The target was a putative lipoprotein from Carnobacterium.

Target sequence: MKKRIVYSVLVSLAFVLTSCGTPEKKKTAETKTAEANESSQIRIDTPYLPKPGSIKVAGENVAIGDIDFSIKKVSKLDGVNGTKLAFIQYKVTNNTQQKNRPSEFWYRYVRVTQDSNIPLTVGALPFEEKENKNGKLVKKANRFLEKEQTTDGAVLYVLENDSDVKITYLDTDYQEISSQNYSLD

Starting nanobody, numbered sequentially along the chain: EVQLVESGGGLVQPGGSLRLSCAASGRTFGLPVMGWYRQAPGKGRELVAGINTGVDTTGYADSVKGRFTISRDNAKNTLYLQMNSLRPEDTAVYYCAFTAPGVGFSDAEDYWYWGQGTLVTVSS

The two are predicted to dock like this:
Amino acid sequence: MKKRIVYSVLVSLAFVLTSCGTPEKKKTAETKTAEANESSQIRIDTPYLPKPGSIKVAGENVAIGDIDFSIKKVSKLDGVNGTKLAFIQYKVTNNTQQKNRPSEFWYRYVRVTQDSNIPLTVGALPFEEKENKNGKLVKKANRFLEKEQTTDGAVLYVLENDSDVKITYLDTDYQEISSQNYSLD
Amino acid sequence: EVQLVESGGGLVQPGGSLRLSCAASGRTFGLPVMGWYRQAPGKGRELVAGINTGVDTTGYADSVKGRFTISRDNAKNTLYLQMNSLRPEDTAVYYCAFTAPGVGFSDAEDYWYWGQGTLVTVSS
Repeated sequence: MKKRIVYSVLVSLAFVLTSCGTPEKKKTAETKTAEANESSQIRIDTPYLPKPGSIKVAGENVAIGDIDFSIKKVSKLDGVNGTKLAFIQYKVTNNTQQKNRPSEFWYRYVRVTQDSNIPLTVGALPFEEKENKNGKLVKKANRFLEKEQTTDGAVLYVLENDSDVKITYLDTDYQEISSQNYSLD
Repeated sequence: EVQLVESGGGLVQPGGSLRLSCAASGRTFGLPVMGWYRQAPGKGRELVAGINTGVDTTGYADSVKGRFTISRDNAKNTLYLQMNSLRPEDTAVYYCAFTAPGVGFSDAEDYWYWGQGTLVTVSS
């Protein structure tokens, strides 16, 4: 279990500071971070908010406002710590005017349960899956999809048993619109 | 909308301790993956610690292992970072972040919601 700031490795590591007079004492030991409002900073975009009544379901197609999902496959995979996962693969198109993360809208407006009404816990693939096909689908679903682009993606849930998976779609007030059952054979 | 607010930063001497809190408001949709990132002056953000409570895993940057502990109180919807044996190199703005799970918590690009940050200064 190890995490590194690989994504920030592009950043110089000249931040060793001491306030006690070492040769590396920065003239501005507290050099402001000024949020570094530019370049490599992670920016908070204004989130896309679907309007009431704009979540629509037709078979395997679900529109969450202008973000269109088409479910391609629901299958079972192994997860971390001996868990079993429902692996829901979809195609998604971002027809909004801004970049959006597909999974953010899926998890917000879609509930997944089995024979109870308790929402399933969102799961995780083993670390070894990070760079294979399944890991890449999950990553694409979690990352920004540019406007007018389409990608394949996936979401995953920890199974409680071998019963069917029930996918329930919610409107913007989080009331149920419809639901569908999927077998995990 | 989810909002994340960090607190608990401040000035502390080397060797001291601080506990950061990140309170989440709004609907989190059961997102089990959370992380603490930090940004030192003139540097990019780097992962400090991550936790996935859905599958009970944690991870730490090598520079903080054994000194920092991440935890979450699901009932209070609050993420914590206990920072012990603080060093001047730990001086940074600390941000909490939430996301859906995937294959880990090490890529900042995968995090959906970010707090405004809380400043930690380690100096005598």

All structures and binding changes here came from a computational model that judged predicted interfaces, and none was measured.

After Phe29Ile in CDR1, the binder was predicted to hold the target about as tightly as the starting sequence did. The phenylalanine had rested against the target's Tyr107, Arg108 and Tyr174, whereas the isoleucine found no lasting partner and the binder sat differently. The ring appeared dispensable, perhaps because the new placement made up for its loss. The parent sequence stayed unchanged.

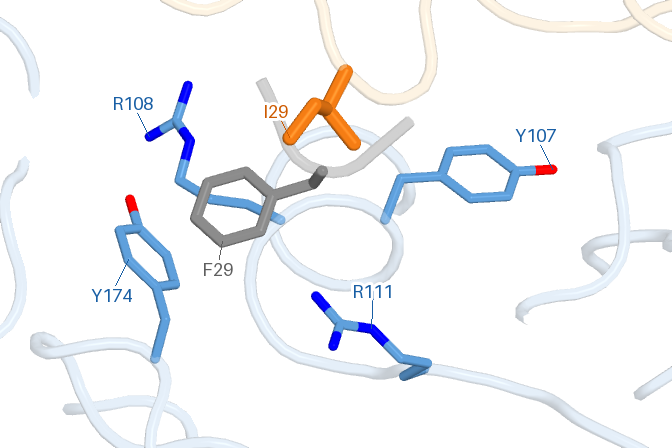
Phe29Ile near the target's Tyr107, Arg108, Arg111 and Tyr174, with the old side chain in gray, the new one in orange and target residues in blue. In every panel, a dashed line is a polar contact in that particular model; the description keeps to bonds found in a majority of the models.

Pro101Ala in CDR3 came next, and the prediction was enhanced binding. Proline had lain against the target's Val122 and Gly123. Alanine gave up those contacts but kept the backbone hydrogen bond to the target's Asn142, while the binder moved a little and its Trp112 lost a hydrogen bond to the Asn142 backbone. These losses did not explain the gain, though removing proline's rigid ring may have let the loop settle more comfortably. This variant became the parent sequence.

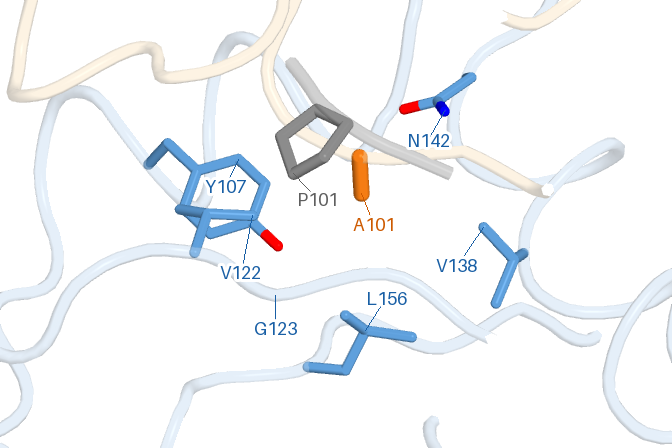
Pro101Ala with the target's Val122, Gly123 and Asn142.

Gly54Asp in CDR2 likely made the binder far looser than the parent sequence. Glycine had only grazed the target's Thr121, Val122 and Val158. Aspartate pressed against Thr121 and the binder shifted, its Val103 trading the target's Leu125 for Gly135. A charged side chain was probably a poor fit for this close, largely nonpolar spot, and the mutation was dropped.

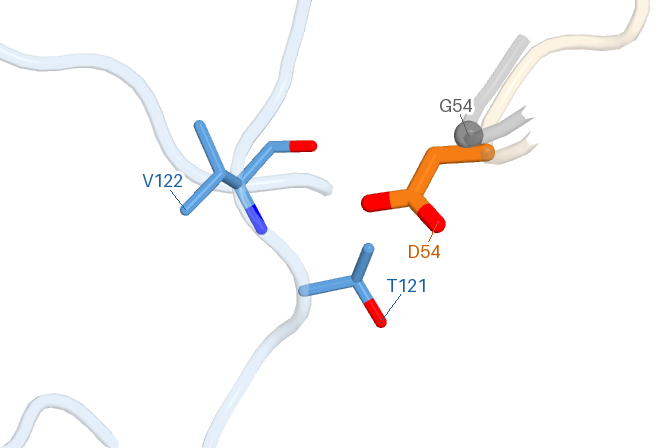
Gly54Asp beside the target's Thr121 and Val122, with the old binder laid onto the new pose.

Trp112Asp in CDR3 seemed to hurt predicted binding severely. Tryptophan had nestled among the target's Arg101, Ser103, Glu104 and Tyr107 and hydrogen-bonded to Asn142. With aspartate, the model could no longer place the binder reliably. The small acid presumably left this site unfilled and brought a negative charge near Glu104. The parent sequence was kept.

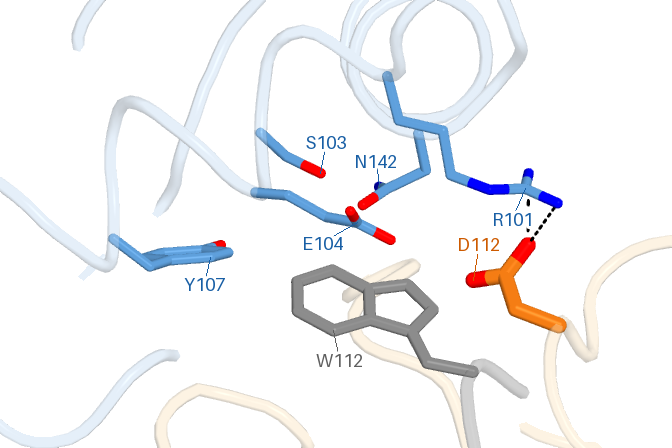
Trp112Asp among the target's Arg101, Ser103, Glu104, Tyr107 and Asn142.

In the variant combining Asp56Ser in CDR2 with Glu109Leu and Trp112Tyr in CDR3, the computed bond with the target was stronger than in the parent sequence. Asp56 had only brushed the target's Asn81, and serine made no regular contact. Leu109 gave up glutamate's salt bridge to the target's Arg143 but still lay against that residue, reached Gln41 as well, and kept the backbone hydrogen bond to Arg101. Tyr112 filled the same site as tryptophan, retaining a hydrogen bond to the target's Asn142 and adding one to Ser103.

The binder also shifted, so that its Val103 moved from the target's Leu125 to Gly135 and its Asp107 lost a salt bridge to Lys130. Broader nonpolar contact and the tyrosine hydroxyl were both plausible contributors, but no single mutation could be credited. All three entered the parent sequence.

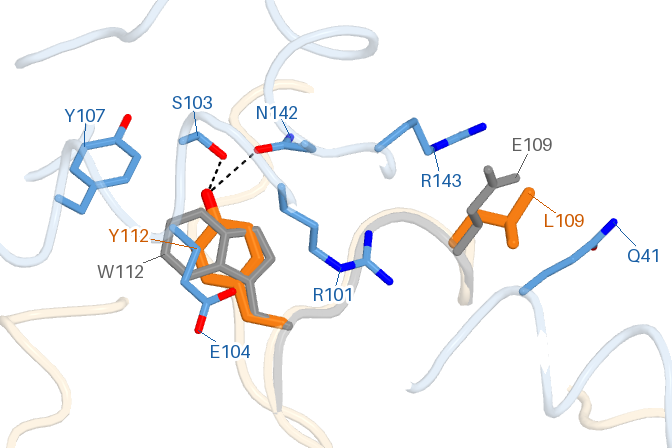
Trp112Tyr and Glu109Leu with the target's Gln41, Arg101, Ser103, Asn142 and Arg143, the old binder laid onto the new pose.

Once Val103Glu, Ala108Leu and Tyr112Asn were introduced into CDR3, the binder was expected to bind much more loosely. In the parent sequence, Val103 had sat against the target's Gly135 and Val138, Ala108 had skimmed Ile42, and Tyr112 had filled the site by Arg101 and Tyr107. The variant gave no dependable complex and was set aside. Losing the ring at 112 echoed the aspartate result, although a charge on Val103's nonpolar patch or extra bulk at 108 could also have been responsible.

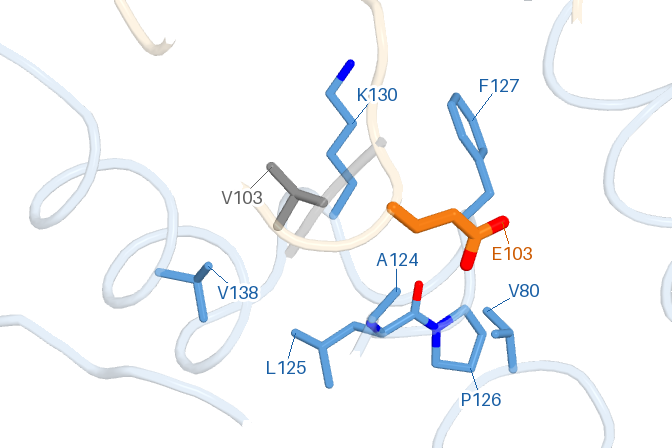
Val103Glu near the target's Leu125, Lys130 and Val138, with the variant laid onto the earlier design's pose.

After Arg27Gly in CDR1, Val55Lys in CDR2 and Tyr112Arg in CDR3, the binder's modelled hold was far looser than that of the parent sequence. Arg27 had leaned on the target's Tyr174, albeit near the like charge of the target's Arg111. Val55 had touched the target's Val80 and made a backbone hydrogen bond to Asn81. No convincing arrangement emerged for the variant, so it was not kept. An arginine at 112 might have been repelled by the target's Arg101, but its effect could not be separated from the other two.

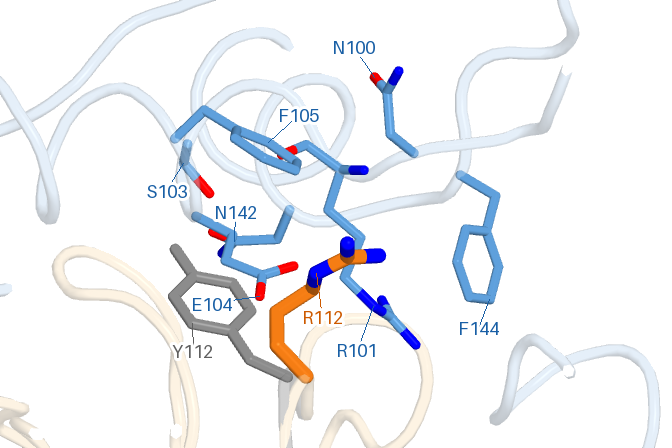
Tyr112Arg near the target's Arg101, Ser103, Glu104 and Asn142, with the variant laid onto the earlier design's pose.

For Val103Tyr, Ser106Gly and Asp110Trp, all in CDR3, the predicted call was sharply reduced binding. Ser106 had lacked a regular partner, but Asp110 had lain against the target's Asn142 and formed a salt bridge with Arg143. The model could not settle on a binding mode. The lost charge pair, a large ring in place of the compact Val103 and a more flexible loop were all possible causes. The parent sequence stood.

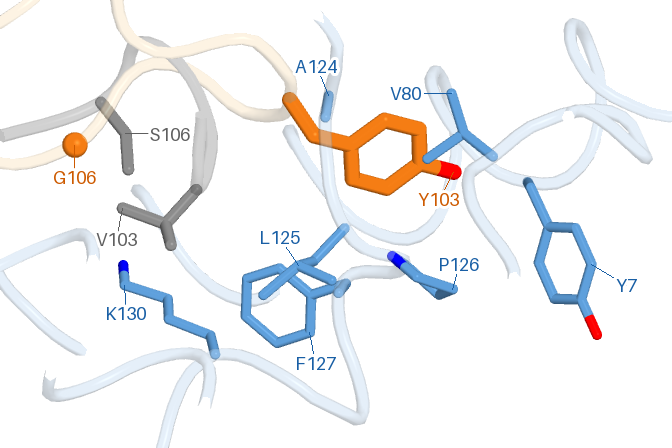
Val103Tyr and Ser106Gly near the target's Leu125, Phe127 and Lys130, with the variant laid onto the earlier design's pose.

Asp107Trp in CDR3 likely produced a much looser binder than the parent sequence. The aspartate had formed a salt bridge with the target's Arg143, and with tryptophan the binder's position became uncertain. Either the missing charge or the added bulk could have accounted for that, and the mutation was discarded.

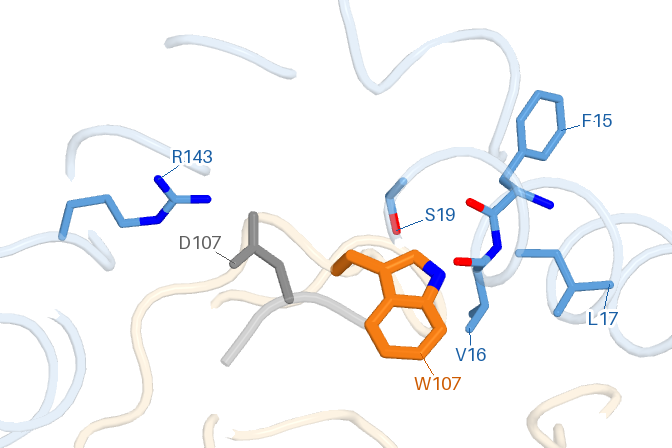
Asp107Trp near the target's Arg143, Val16 and Leu17, with the variant laid onto the earlier design's pose.

Leu109Trp in CDR3 appeared to do heavy damage to computed binding. Leucine had fitted against the target's Gln41 and Arg143, with its backbone hydrogen-bonded to Arg101. Tryptophan yielded no trustworthy complex. Since both glutamate and leucine had been accommodated here, the broad, rigid indole was probably too large. Leucine was retained.

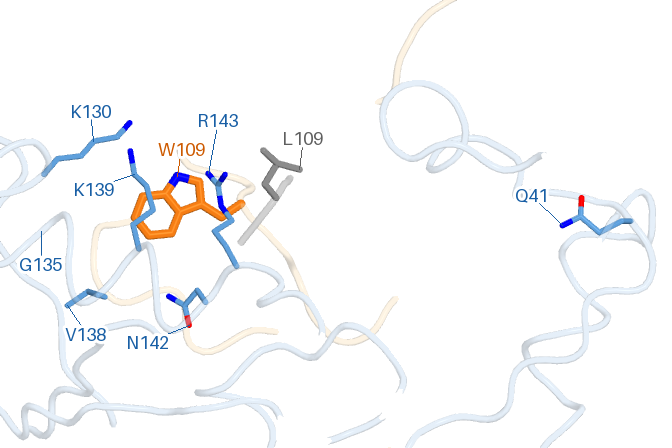
Leu109Trp with the target's Gln41, Asn142 and Arg143.

In the Ser106Leu variant, the predicted bond with the target was weaker than in the parent sequence. Neither side chain at this CDR3 position kept up a contact with the target, although the binder shifted somewhat. The contacts therefore offered no explanation; an exposed leucine may simply have suited the loop less well than a small polar residue. Serine stayed.

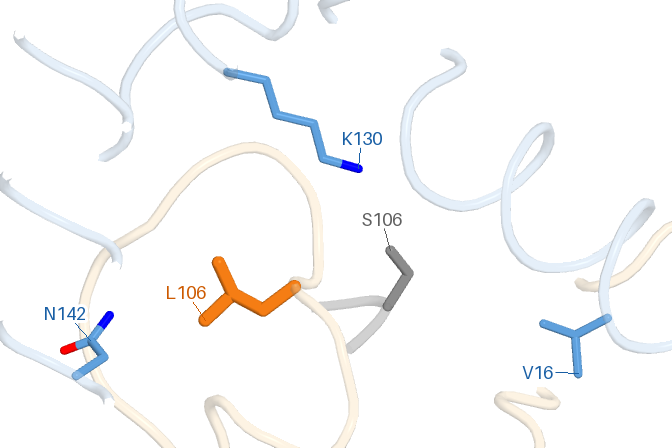
Ser106Leu with the target's Val16, Lys130 and Asn142.

Once Arg27Glu in CDR1 and Asp110Glu and Tyr111Arg in CDR3 were in place, the binder was predicted to bind far more loosely. The mutations altered the residues that had met the target's Tyr174, paired with its Arg143 and hydrogen-bonded through the backbone to its Arg101, respectively. No reliable placement was found. A new positive charge near those two target arginines may have been unwelcome, or the longer acid at 110 may have misaligned the salt bridge. None of the three was carried forward.

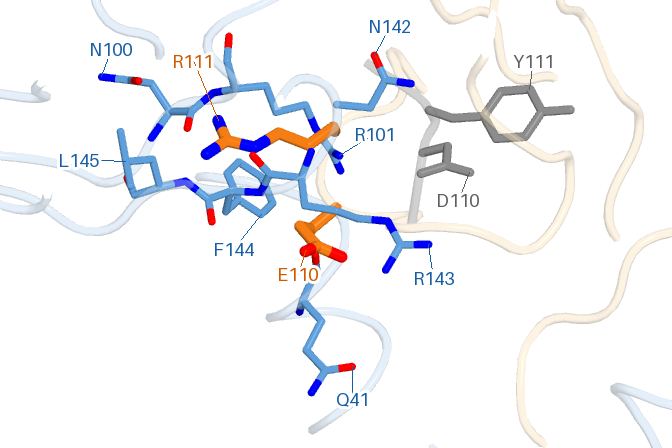
Tyr111Arg and Asp110Glu near the target's Arg101, Asn142 and Arg143, with the variant laid onto the earlier design's pose.

After Ser56Asn in CDR2 and Leu109Glu and Tyr112Trp in CDR3, the binder was expected to hold on more loosely than the parent sequence. Position 56 remained without a steady partner. Glu109 recovered the salt bridge to the target's Arg143 but lost touch with Gln41, Trp112 lacked tyrosine's hydrogen bond to Ser103, and the binder took up a different orientation. Because this variant restored the original residues at 109 and 112, it suggested that leucine and tyrosine were the better pair, without separating them or excluding an effect at 56. The parent sequence was unchanged.

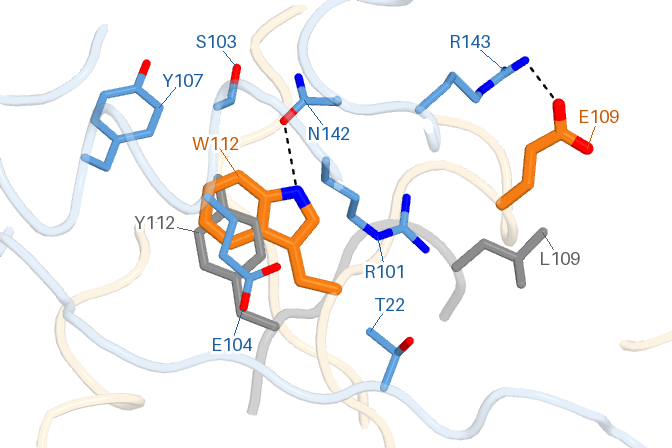
Tyr112Trp and Leu109Glu with the target's Arg101, Ser103, Asn142 and Arg143.

Tyr113Asp in CDR3 drew a prediction of greatly reduced binding. Tyrosine had rested on the target's Glu104 and hydrogen-bonded to both Glu104 and Arg108. With aspartate, the modelled complex became unreliable. The shorter side chain probably could not span the pair, and its charge would have opposed Glu104. Tyrosine was kept.

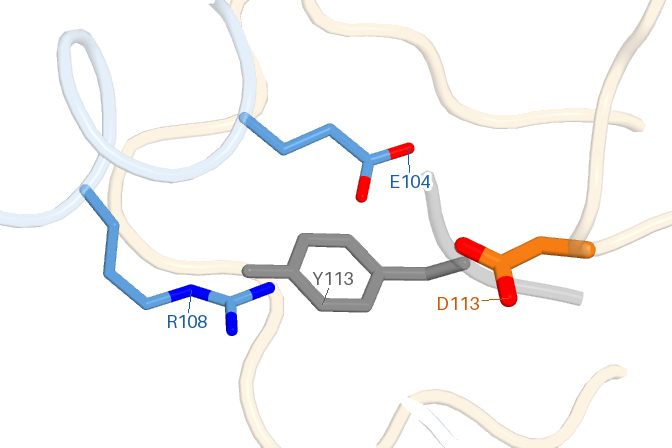
Tyr113Asp with the target's Glu104 and Arg108.

Asp107Thr in CDR3 likely left the binder much looser than the parent sequence. Threonine could not reproduce the salt bridge to the target's Arg143, and no credible binding mode emerged. As a small polar residue had now fared as badly as tryptophan, loss of the negative charge was the simpler explanation for both results. Aspartate remained.

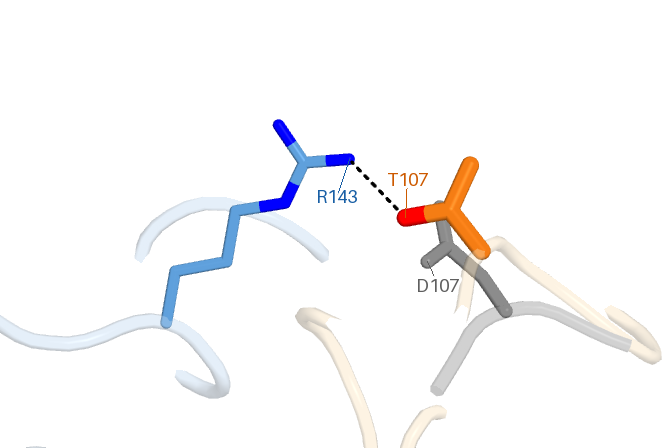
Asp107Thr with the target's Arg143.

Gly30Tyr in CDR1 seemed to help predicted binding. Glycine had made only glancing contact with the target's Val122, whereas tyrosine lay against Tyr107 and Arg108 and hydrogen-bonded to Arg108. As the binder adjusted, its framework Arg45 met the target's Ile42, its Phe29 left Arg108 and Tyr174, and its Ala101 lost the backbone hydrogen bond to Asn142. A ring with a hydroxyl apparently suited this aromatic and basic patch well enough to outweigh those losses. This variant became the parent sequence.

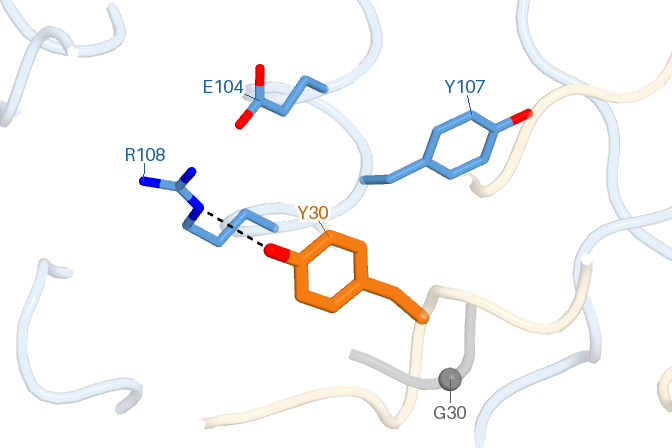
Gly30Tyr with the target's Glu104, Tyr107 and Arg108.

In the Tyr111Phe variant, the computed bond with the target was about as strong as in the parent sequence. This CDR3 residue hydrogen-bonded to the target's Arg101 through its backbone both before and after, which probably explained why the hydroxyl mattered little. The binder's Val103 lost contact with the target's Gly135 at no evident cost. The mutation was not adopted.

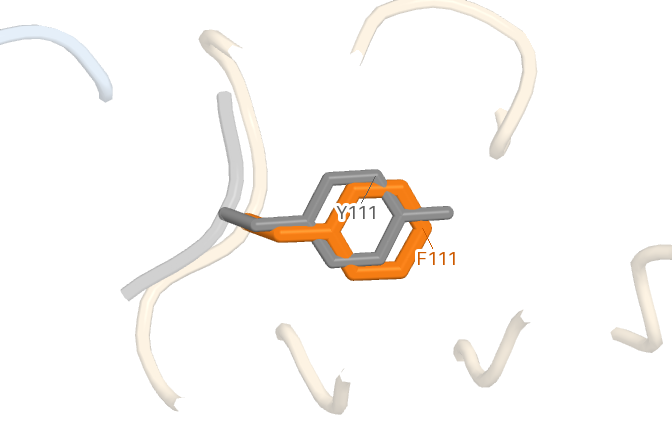
Tyr111Phe, with no target residue close enough to be drawn.

The best design overall carried Gly30Tyr, Asp56Ser, Pro101Ala, Glu109Leu and Trp112Tyr. It was predicted to bind far better than the starting nanobody, with a confidently modelled interface.

Final sequence: EVQLVESGGGLVQPGGSLRLSCAASGRTFYLPVMGWYRQAPGKGRELVAGINTGVSTTGYADSVKGRFTISRDNAKNTLYLQMNSLRPEDTAVYYCAFTAAGVGFSDALDYYYWGQGTLVTVSS

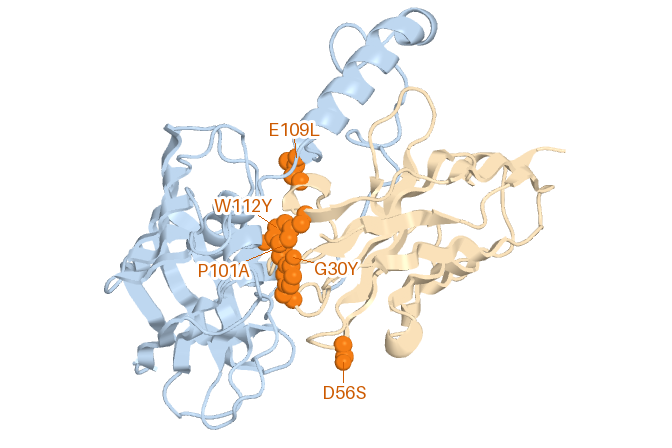
The whole final complex, with the target in pale blue, the binder in pale orange and the side chains that differ from the start as orange spheres.

Taken together, the predictions favored an interface carried mainly by CDR3, with tyrosines along the target's Arg101 to Arg108 stretch. Binder position 112 needed an aromatic ring, with tyrosine in the best combination. Tyr113 bridged the target's Glu104 and Arg108, and Tyr30 from CDR1 covered its Tyr107 and Arg108. The target's Arg143 called for a negative charge at binder position 107, supported by Asp110 and a medium-sized leucine at 109, although the value of Asp110 was never isolated. Alanine was preferred to proline at 101. In the final model, the binder's Val55 and Val103 supplied compact nonpolar contacts, and its framework residues Gln39, Gly42, Arg45, Trp114 and Gly115 met the target between Glu35 and Arg43.

The predictions argued against aspartate at binder positions 54, 112 and 113, neutral replacements for Asp107, tryptophan at 109 and leucine at 106. Glutamate or tyrosine at 103 and new positive charges at 55, 111 or 112 were also suspect, but appeared only alongside other mutations. The ring of Phe29 and the hydroxyl of Tyr111 could each be given up with little predicted effect.